Designing an antibody Fv against RuvA

The target is the Holliday junction branch migration complex subunit RuvA from Acidobacteriota, possibly just one domain of it: MSGYLRGRRLALEPERLVLDTNGVGYAVRIPLSTYFELDKLDPTAEIGLFIHTHVRADAIELFGFWTEAERTVFEHCLAVSGVGPRLAQVVLSGGSTTDLLNAIGGGNVAALTRIPGIGRKTAERMVLELREKAKTLLAEAGAEPPEAEPEAGREDEQEQAVSALVNLGYRASEAQRAVSRVLAEEPEMDFQELLRRSLRQLSRL

The starting design is an antibody Fv: VH: QVQLQQSGGGSVKPGGSLKLSCSASGFSIEYELMSWVRQTPEKRLEWVASMHNEGMIYYPDTVKGRFTISRDTVKNIVYLQMSSLRSEDTAMYYCVRFDGYGSYWGQGTTVTVSS VL: DVLLTQTPLSLPVSLGEQASISCRSSQSLLALNGDNQLEWYLQKPGQSPKLLIYKASNRASGVPDRFSGSGSGTDFTLKISRVEAEDLGIYYCFQEGVRGMTFGGGTKLEIK

Structure prediction before any mutation:
Amino acid sequence: MSGYLRGRRLALEPERLVLDTNGVGYAVRIPLSTYFELDKLDPTAEIGLFIHTHVRADAIELFGFWTEAERTVFEHCLAVSGVGPRLAQVVLSGGSTTDLLNAIGGGNVAALTRIPGIGRKTAERMVLELREKAKTLLAEAGAEPPEAEPEAGREDEQEQAVSALVNLGYRASEAQRAVSRVLAEEPEMDFQELLRRSLRQLSRL
Amino acid sequence: QVQLQQSGGGSVKPGGSLKLSCSASGFSIEYELMSWVRQTPEKRLEWVASMHNEGMIYYPDTVKGRFTISRDTVKNIVYLQMSSLRSEDTAMYYCVRFDGYGSYWGQGTTVTVSS
Amino acid sequence: DVLLTQTPLSLPVSLGEQASISCRSSQSLLALNGDNQLEWYLQKPGQSPKLLIYKASNRASGVPDRFSGSGSGTDFTLKISRVEAEDLGIYYCFQEGVRGMTFGGGTKLEIK
């Protein structure tokens, strides 16, 4: 369900925003990329987010996005059986978004299982249900079909982190600089922390 | 002030080799994306090498295996070693730093490959 | 590989008139955050190329407001509302990917 909220922030954390809309504080889950855009703004600035409302038997959750395109991608992923909103946010936030869509479009179940929270059953459903949509999403992201490659290494993780940052809208050169600087400080870092710290460096510009 | 001062180049016969140099000042090359871009006599711009660090080096298929980008971070110099040169490698070669939504270009170095 | 196709290859104009240059990408350049990762460069005679437009529509520092970029996805346009003599040169569209970069074929802007 698609919506929009405009207001002022009451609280901002990496994956959580409380947005005051005319005296009502909405708790909104946000991707890391949206957090960094919000963190750049004056705390008193009025902000607008594209909203997906997710209804469960015991909860109503709001997911907020900086752009309408981000919400659209999220909603396409949500349409797959076994893909919930948290996993769909991993698709948007992770460095494997393009690889996920390429794997879906190419039927590569093994590649999909490498994504945190995606098991073989879920990966098979993603291929079955999202393949046509993955081709459309790849065209919108400007991605090329991947070549078959050997097992991942540290160099592959650097490249995957850069690819994730480029998919979020950063130029490859600035993404490469951020990733390289973070790894120079702490060479042994997991992929999610590498991405998070790289985003932090990029947002400080 | 960011500056890229190029040297090297010249004329060479097919199959020959040349090494281009690019001396950077006003910044350290250690964490920057340094690239080589050539401009053909027909005024097409062609990317030929990029390097951010020793583990992130890229080439197009047209020069892969023949060209090698390298650097000396102490002297702050980027190199392009060109081998097995062909007549289609004749171009003005630019050293380029890409920096977010900015780029800094050297003055260019002419390479001519002819009999 | 991303291919960029520019049209026209040569664009004669009179001073003070509008110029329009097209760039088509073989793949979408639209990022997930809504930005289009396409740039425009101008190479004036005897100079190296200089950044003119980034993210398809944003003018680089010092670029006059007579330059504007538009488009999304695969189709992009650069417009010069009132051509001046200092605008002469070759215009290139450009994209930067993780494993490489691509320039369009170039459009030579020249005075009739």

The site runs from RuvA Glu155 to Ala184, a largely helical stretch with a short loop at Gly169, Tyr170 and Arg171. Residues marked VH or VL belong to the antibody and are numbered sequentially along each chain; all others are RuvA's. The structures are computed, so read every effect on binding as a prediction, not a measurement.

1. What happens with tyrosine in place of VL Gln37 and aspartate in place of VL Phe94? The variant underperforms the starting design in silico. VL Gln37 hydrogen-bonds to the backbone of Gly169, while VL Phe94 only grazes Arg171. The variant cannot be placed reliably, so its contacts are unknown, but a bulky ring may fit poorly where an amide meets the target's loop.

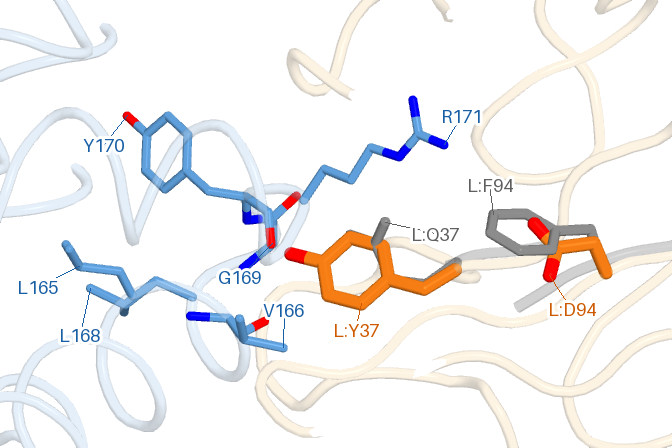
VL Gln37Tyr and Phe94Asp near Gly169 and Arg171, laid onto the earlier pose, with old side chains gray, new ones orange and target residues blue. Dashes in these pictures mark polar contacts in a single prediction; the text goes by what most predictions agree on, which may be fewer bonds.

2. How does the design respond to threonine in place of VH Asn53, tyrosine in place of VL Gly34 and glutamine in place of VL Glu39? The modelled interaction gets weaker, and no dependable pose emerges. The first two positions have little or no target contact, whereas VL Glu39 forms a salt bridge with Arg171. Removing that charge is a plausible cause, though the changes are not tested separately.

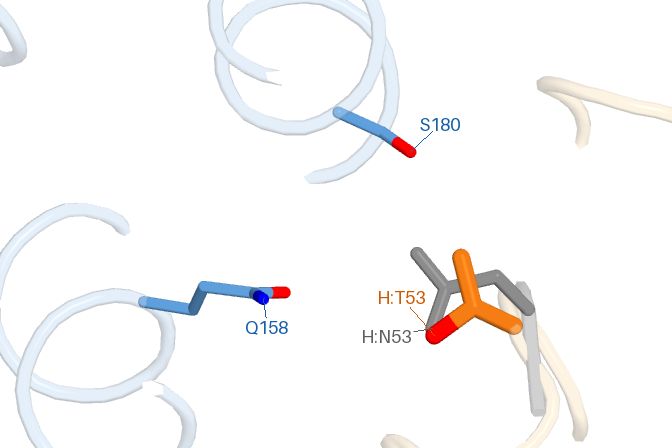
VH Asn53Thr near Gln158 and Ser180, laid onto the earlier pose.

3. What about isoleucine in place of VL Leu32? Predicted binding is about the same, and the starting design stays. The leucine rests against Asn167 and shares a backbone hydrogen bond with it, which an isomer could in principle keep. The variant's pose is too uncertain to confirm this.

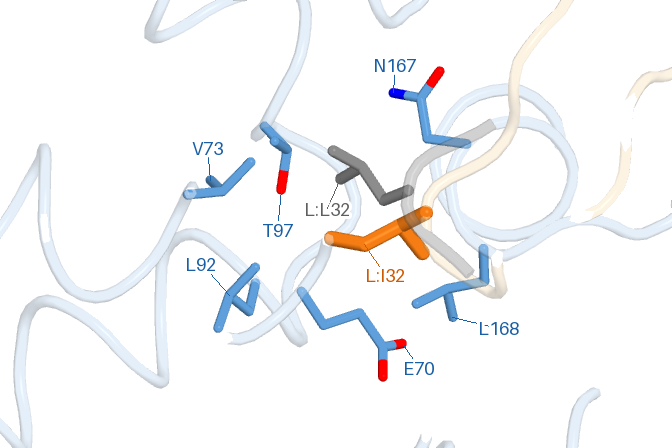
VL Leu32Ile near Asn167 and Leu168, laid onto the earlier pose.

4. What comes of glutamine in place of VH Tyr31, with tyrosine in place of both VL Glu96 and VL Arg99? This is a poorer predicted binder, with no reliable placement. VH Tyr31 lies against Arg181 and Ala184. VL Glu96 pairs with Arg171 and hydrogen-bonds to Ser173, and VL Arg99 pairs with Glu159. Neutral tyrosines cannot form either salt bridge, which may explain the decline.

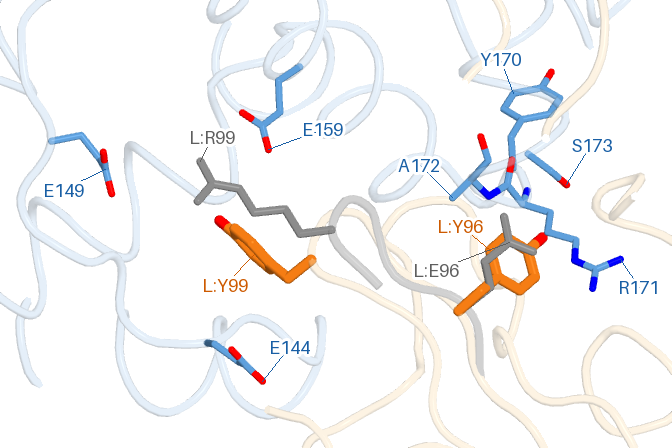
VL Glu96Tyr and Arg99Tyr near Glu159, Arg171 and Ser173, laid onto the earlier pose.

5. How does tryptophan in place of VH Tyr58 fare? It underperforms in silico. The tyrosine only brushes Glu159, and the variant's pose is unresolved, so the contacts do not explain the result.

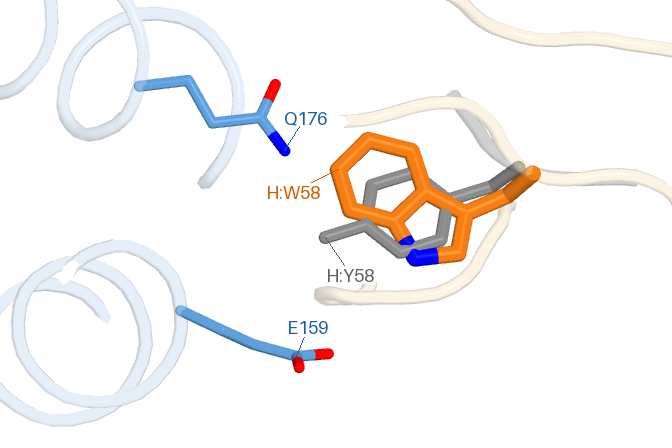
VH Tyr58Trp near Glu159 and Gln176, laid onto the earlier pose.

6. What does histidine in place of VH Tyr31 do? The modelled interaction gets stronger, and this becomes the best design so far. Tyrosine sits against Arg181 and Ala184; histidine keeps the Arg181 contact and now lies against Ser180, hydrogen-bonding to it. The smaller ring, with its polar nitrogens, seems well matched to the serine hydroxyl.

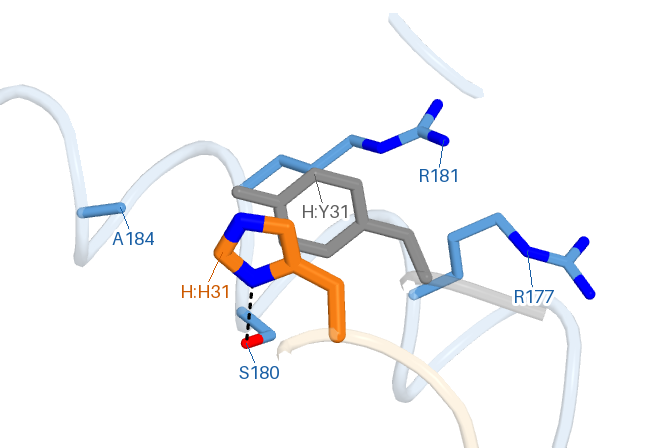
VH Tyr31His beside Ser180, Arg181 and Ala184.

7. What follows from histidine in place of VH Phe98 and isoleucine in place of VH Asp99? The variant is a poorer predicted binder than the best design so far. VH Phe98 has only glancing contact with Arg171, Ser173 and Arg177, while VH Asp99 forms a salt bridge with Arg177. No trustworthy pose results. Isoleucine may be an unsuitable partner for that arginine, but the histidine could also be responsible.

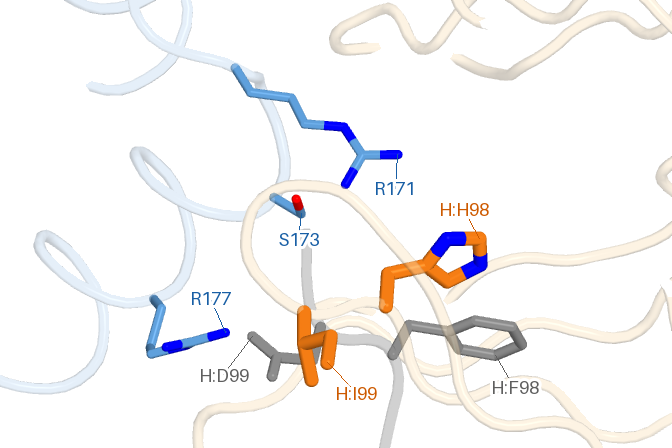
VH Asp99Ile and Phe98His near Arg171, Ser173 and Arg177.

8. How about tyrosine in place of VH His31, isoleucine in place of VL Val98 and serine in place of VL Arg99? The modelled interaction gets much weaker, and the pose is uncertain. Restoring tyrosine undoes the change that brought the Ser180 hydrogen bond, so it probably contributes. Serine also cannot keep the salt bridge to Glu159, and isoleucine adds bulk where valine nestles against Val162, Ser163 and Val166.

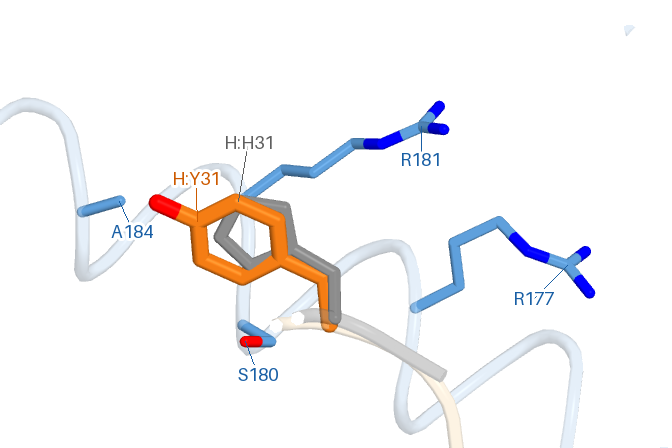
VH His31Tyr near Ser180 and Arg181, laid onto the earlier pose.

9. What is the effect of glutamine in place of VH Leu33, valine in place of VH Met56 and aspartate in place of VL Glu96? The variant underperforms by a wide margin in silico, without a settled pose. VH Leu33 contacts Ala172 and Ser173, and VH Met56 contacts Gln158 and Glu159. VL Glu96 links Arg171, Ala172 and Ser173 through a salt bridge and hydrogen bonds. Aspartate keeps the charge but may be too short for that network, though any of the three could be at fault.

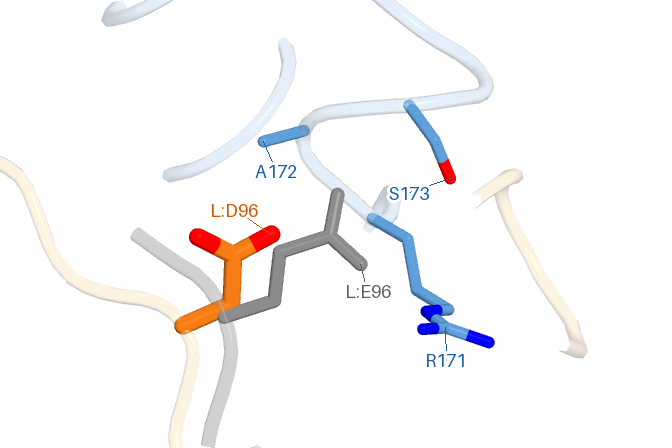
VL Glu96Asp near Arg171, Ala172 and Ser173, laid onto the earlier pose.

10. What happens with tyrosine in place of VH Asp99 and leucine in place of VH Gly102? The result is a better predicted binder, and both changes are carried forward. The salt bridge to Arg177 gives way to tyrosine lying against it, a common arrangement for an aromatic ring and arginine. The leucine, like the glycine, hardly reaches Arg171. Nearby, VH Phe98 now packs against Arg171, and backbone hydrogen bonds join VH Phe98 to Arg177 and VH Gly100 to Glu174. The gain may come from the whole CDR-H3 loop seating better.

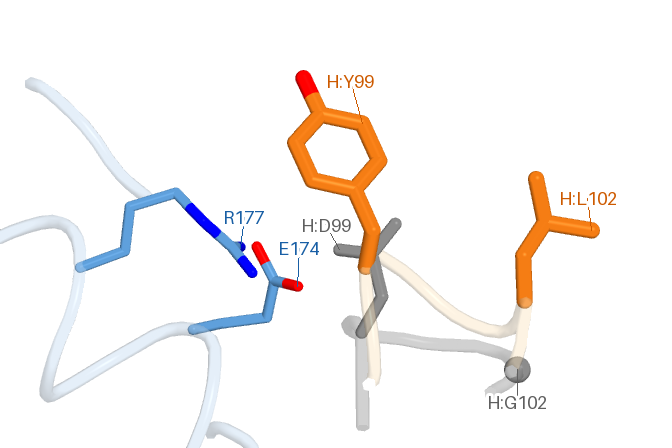
VH Asp99Tyr and Gly102Leu with Glu174 and Arg177, the old binder laid onto the new pose.

11. How does the design fare with aspartate in place of VH Glu32 and threonine in place of VH His52? It is a far poorer predicted binder and cannot be positioned with confidence. VH Glu32 lies along Arg177 and forms a salt bridge with it, while VH His52 touches and hydrogen-bonds to Gln176. Both replacements are shorter, so either might fall short of its partner.

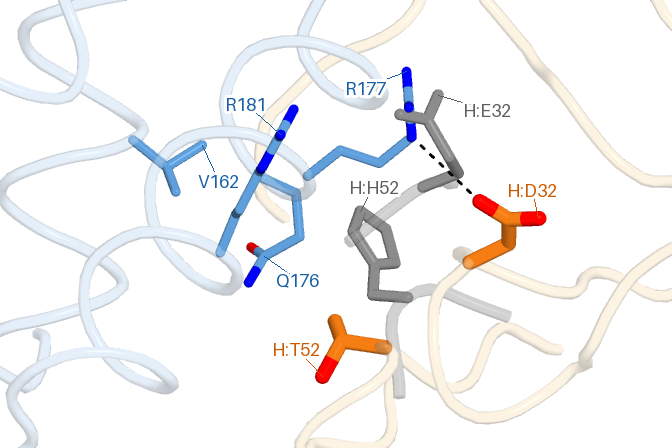
VH His52Thr and Glu32Asp near Gln176, Arg177 and Arg181.

12. What comes of arginine in place of VH Leu33, threonine in place of VH His52 and serine in place of VH Gly55? This variant outperforms the best design so far in silico, and all three changes are kept. Arginine gives up leucine's contact with Ala172 but adds a hydrogen bond to Gln176, which threonine also hydrogen-bonds to. Serine settles against Glu155. VH Asn53 shifts its hydrogen bond from Gln158 to Ser180, VH Met56 trades Glu159 for Gln176 and Val179, and VL Asn33 loses a backbone bond to Leu168. Polar partners converging on Gln176 may account for the gain. Threonine's presence here casts suspicion on the aspartate in variant 11, although its neighbors now differ.

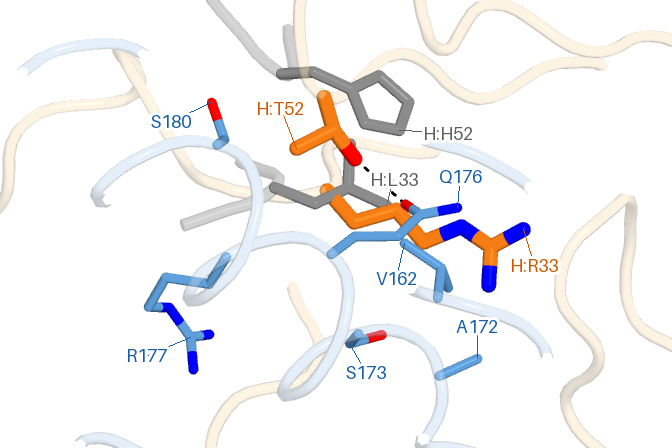
VH Leu33Arg and His52Thr around Ser173, Gln176 and Ser180.

13. What about leucine in place of VH His31, tyrosine in place of VH Met56 and glutamine in place of VL Val98? The modelled interaction gets far weaker. Leucine still touches Ser180 and Arg181, and reaches Ala184, but loses the Ser180 hydrogen bond. Tyrosine bonds to Asp156 while leaving Gln176 and Val179, and glutamine bonds to the Glu159 backbone while leaving Val166 and Gln176. The pose shifts, and VH Arg33 and VH Thr52 both lose their hydrogen bonds to Gln176. The new bonds apparently do not repay these losses.

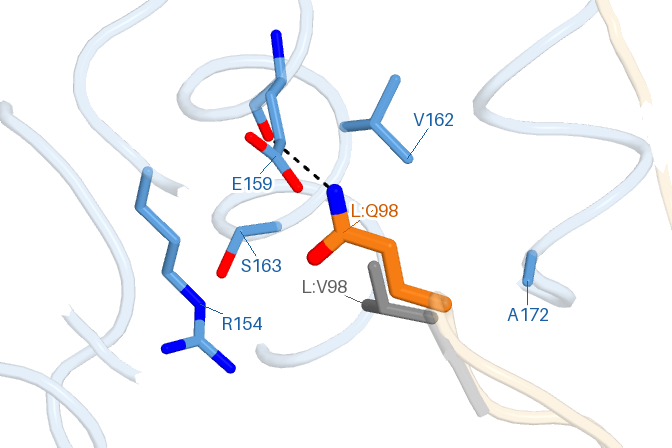
VL Val98Gln near Glu159, Val162 and Ser163, the old binder laid onto the new pose.

14. What follows from alanine in place of VH Thr52, aspartate in place of VH Tyr99 and lysine in place of VH Leu102? The variant underperforms in silico. Aspartate restores the salt bridge to Arg177, and lysine makes a backbone hydrogen bond with Arg171, but alanine has no hydroxyl to offer Gln176. The pose moves: VH Arg33 loses its Gln176 bond, and VH His31 and VH Asn53 lose theirs to Ser180. Regained contacts with Gln158 and Glu159 seem insufficient to compensate.

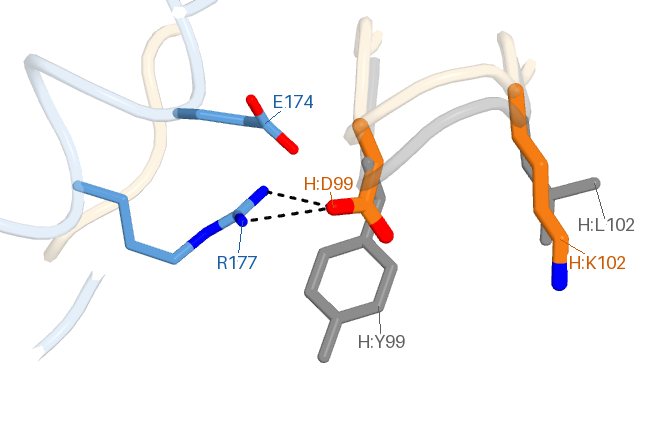
VH Tyr99Asp and Leu102Lys with Glu174 and Arg177.

The best design overall is variant 12, a far better predicted binder than the start, with a moderately confident modelled interface. Its changes are VH His31, Arg33, Thr52, Ser55, Tyr99 and Leu102, with VL unaltered: VH: QVQLQQSGGGSVKPGGSLKLSCSASGFSIEHERMSWVRQTPEKRLEWVASMTNESMIYYPDTVKGRFTISRDTVKNIVYLQMSSLRSEDTAMYYCVRFYGYLSYWGQGTTVTVSS VL: DVLLTQTPLSLPVSLGEQASISCRSSQSLLALNGDNQLEWYLQKPGQSPKLLIYKASNRASGVPDRFSGSGSGTDFTLKISRVEAEDLGIYYCFQEGVRGMTFGGGTKLEIK

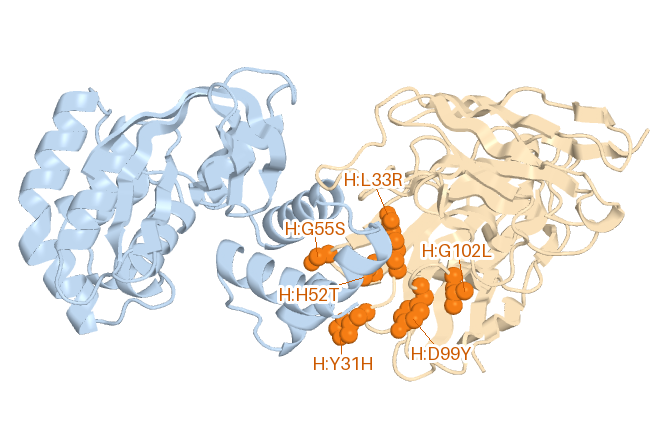
The whole final complex, with the target pale blue, the binder pale orange and side chains that differ from the start as orange spheres.

The predictions favor hydrogen-bonding side chains facing Gln176 and Ser180: VH Arg33 and VH Thr52 for the first, VH His31 and VH Asn53 for the second. At Arg177 they favor a glutamate at VH 32 and a tyrosine at VH 99. Of the changes kept, only the histidine is tested alone.

They also favor keeping VL Glu39 and VL Glu96 against Arg171, VL Arg99 against Glu159, the amide of VL Gln37 against the loop backbone, and the compact VL Val98 against Val162 and Val166. Avoid shortening the glutamates at VH 32 and VL 96, neutralizing those VL charges, enlarging VH Tyr58, or trading the Gln176 and Ser180 hydrogen bonds for contacts elsewhere. Most of these cautions rest on combined changes, so they remain inferences.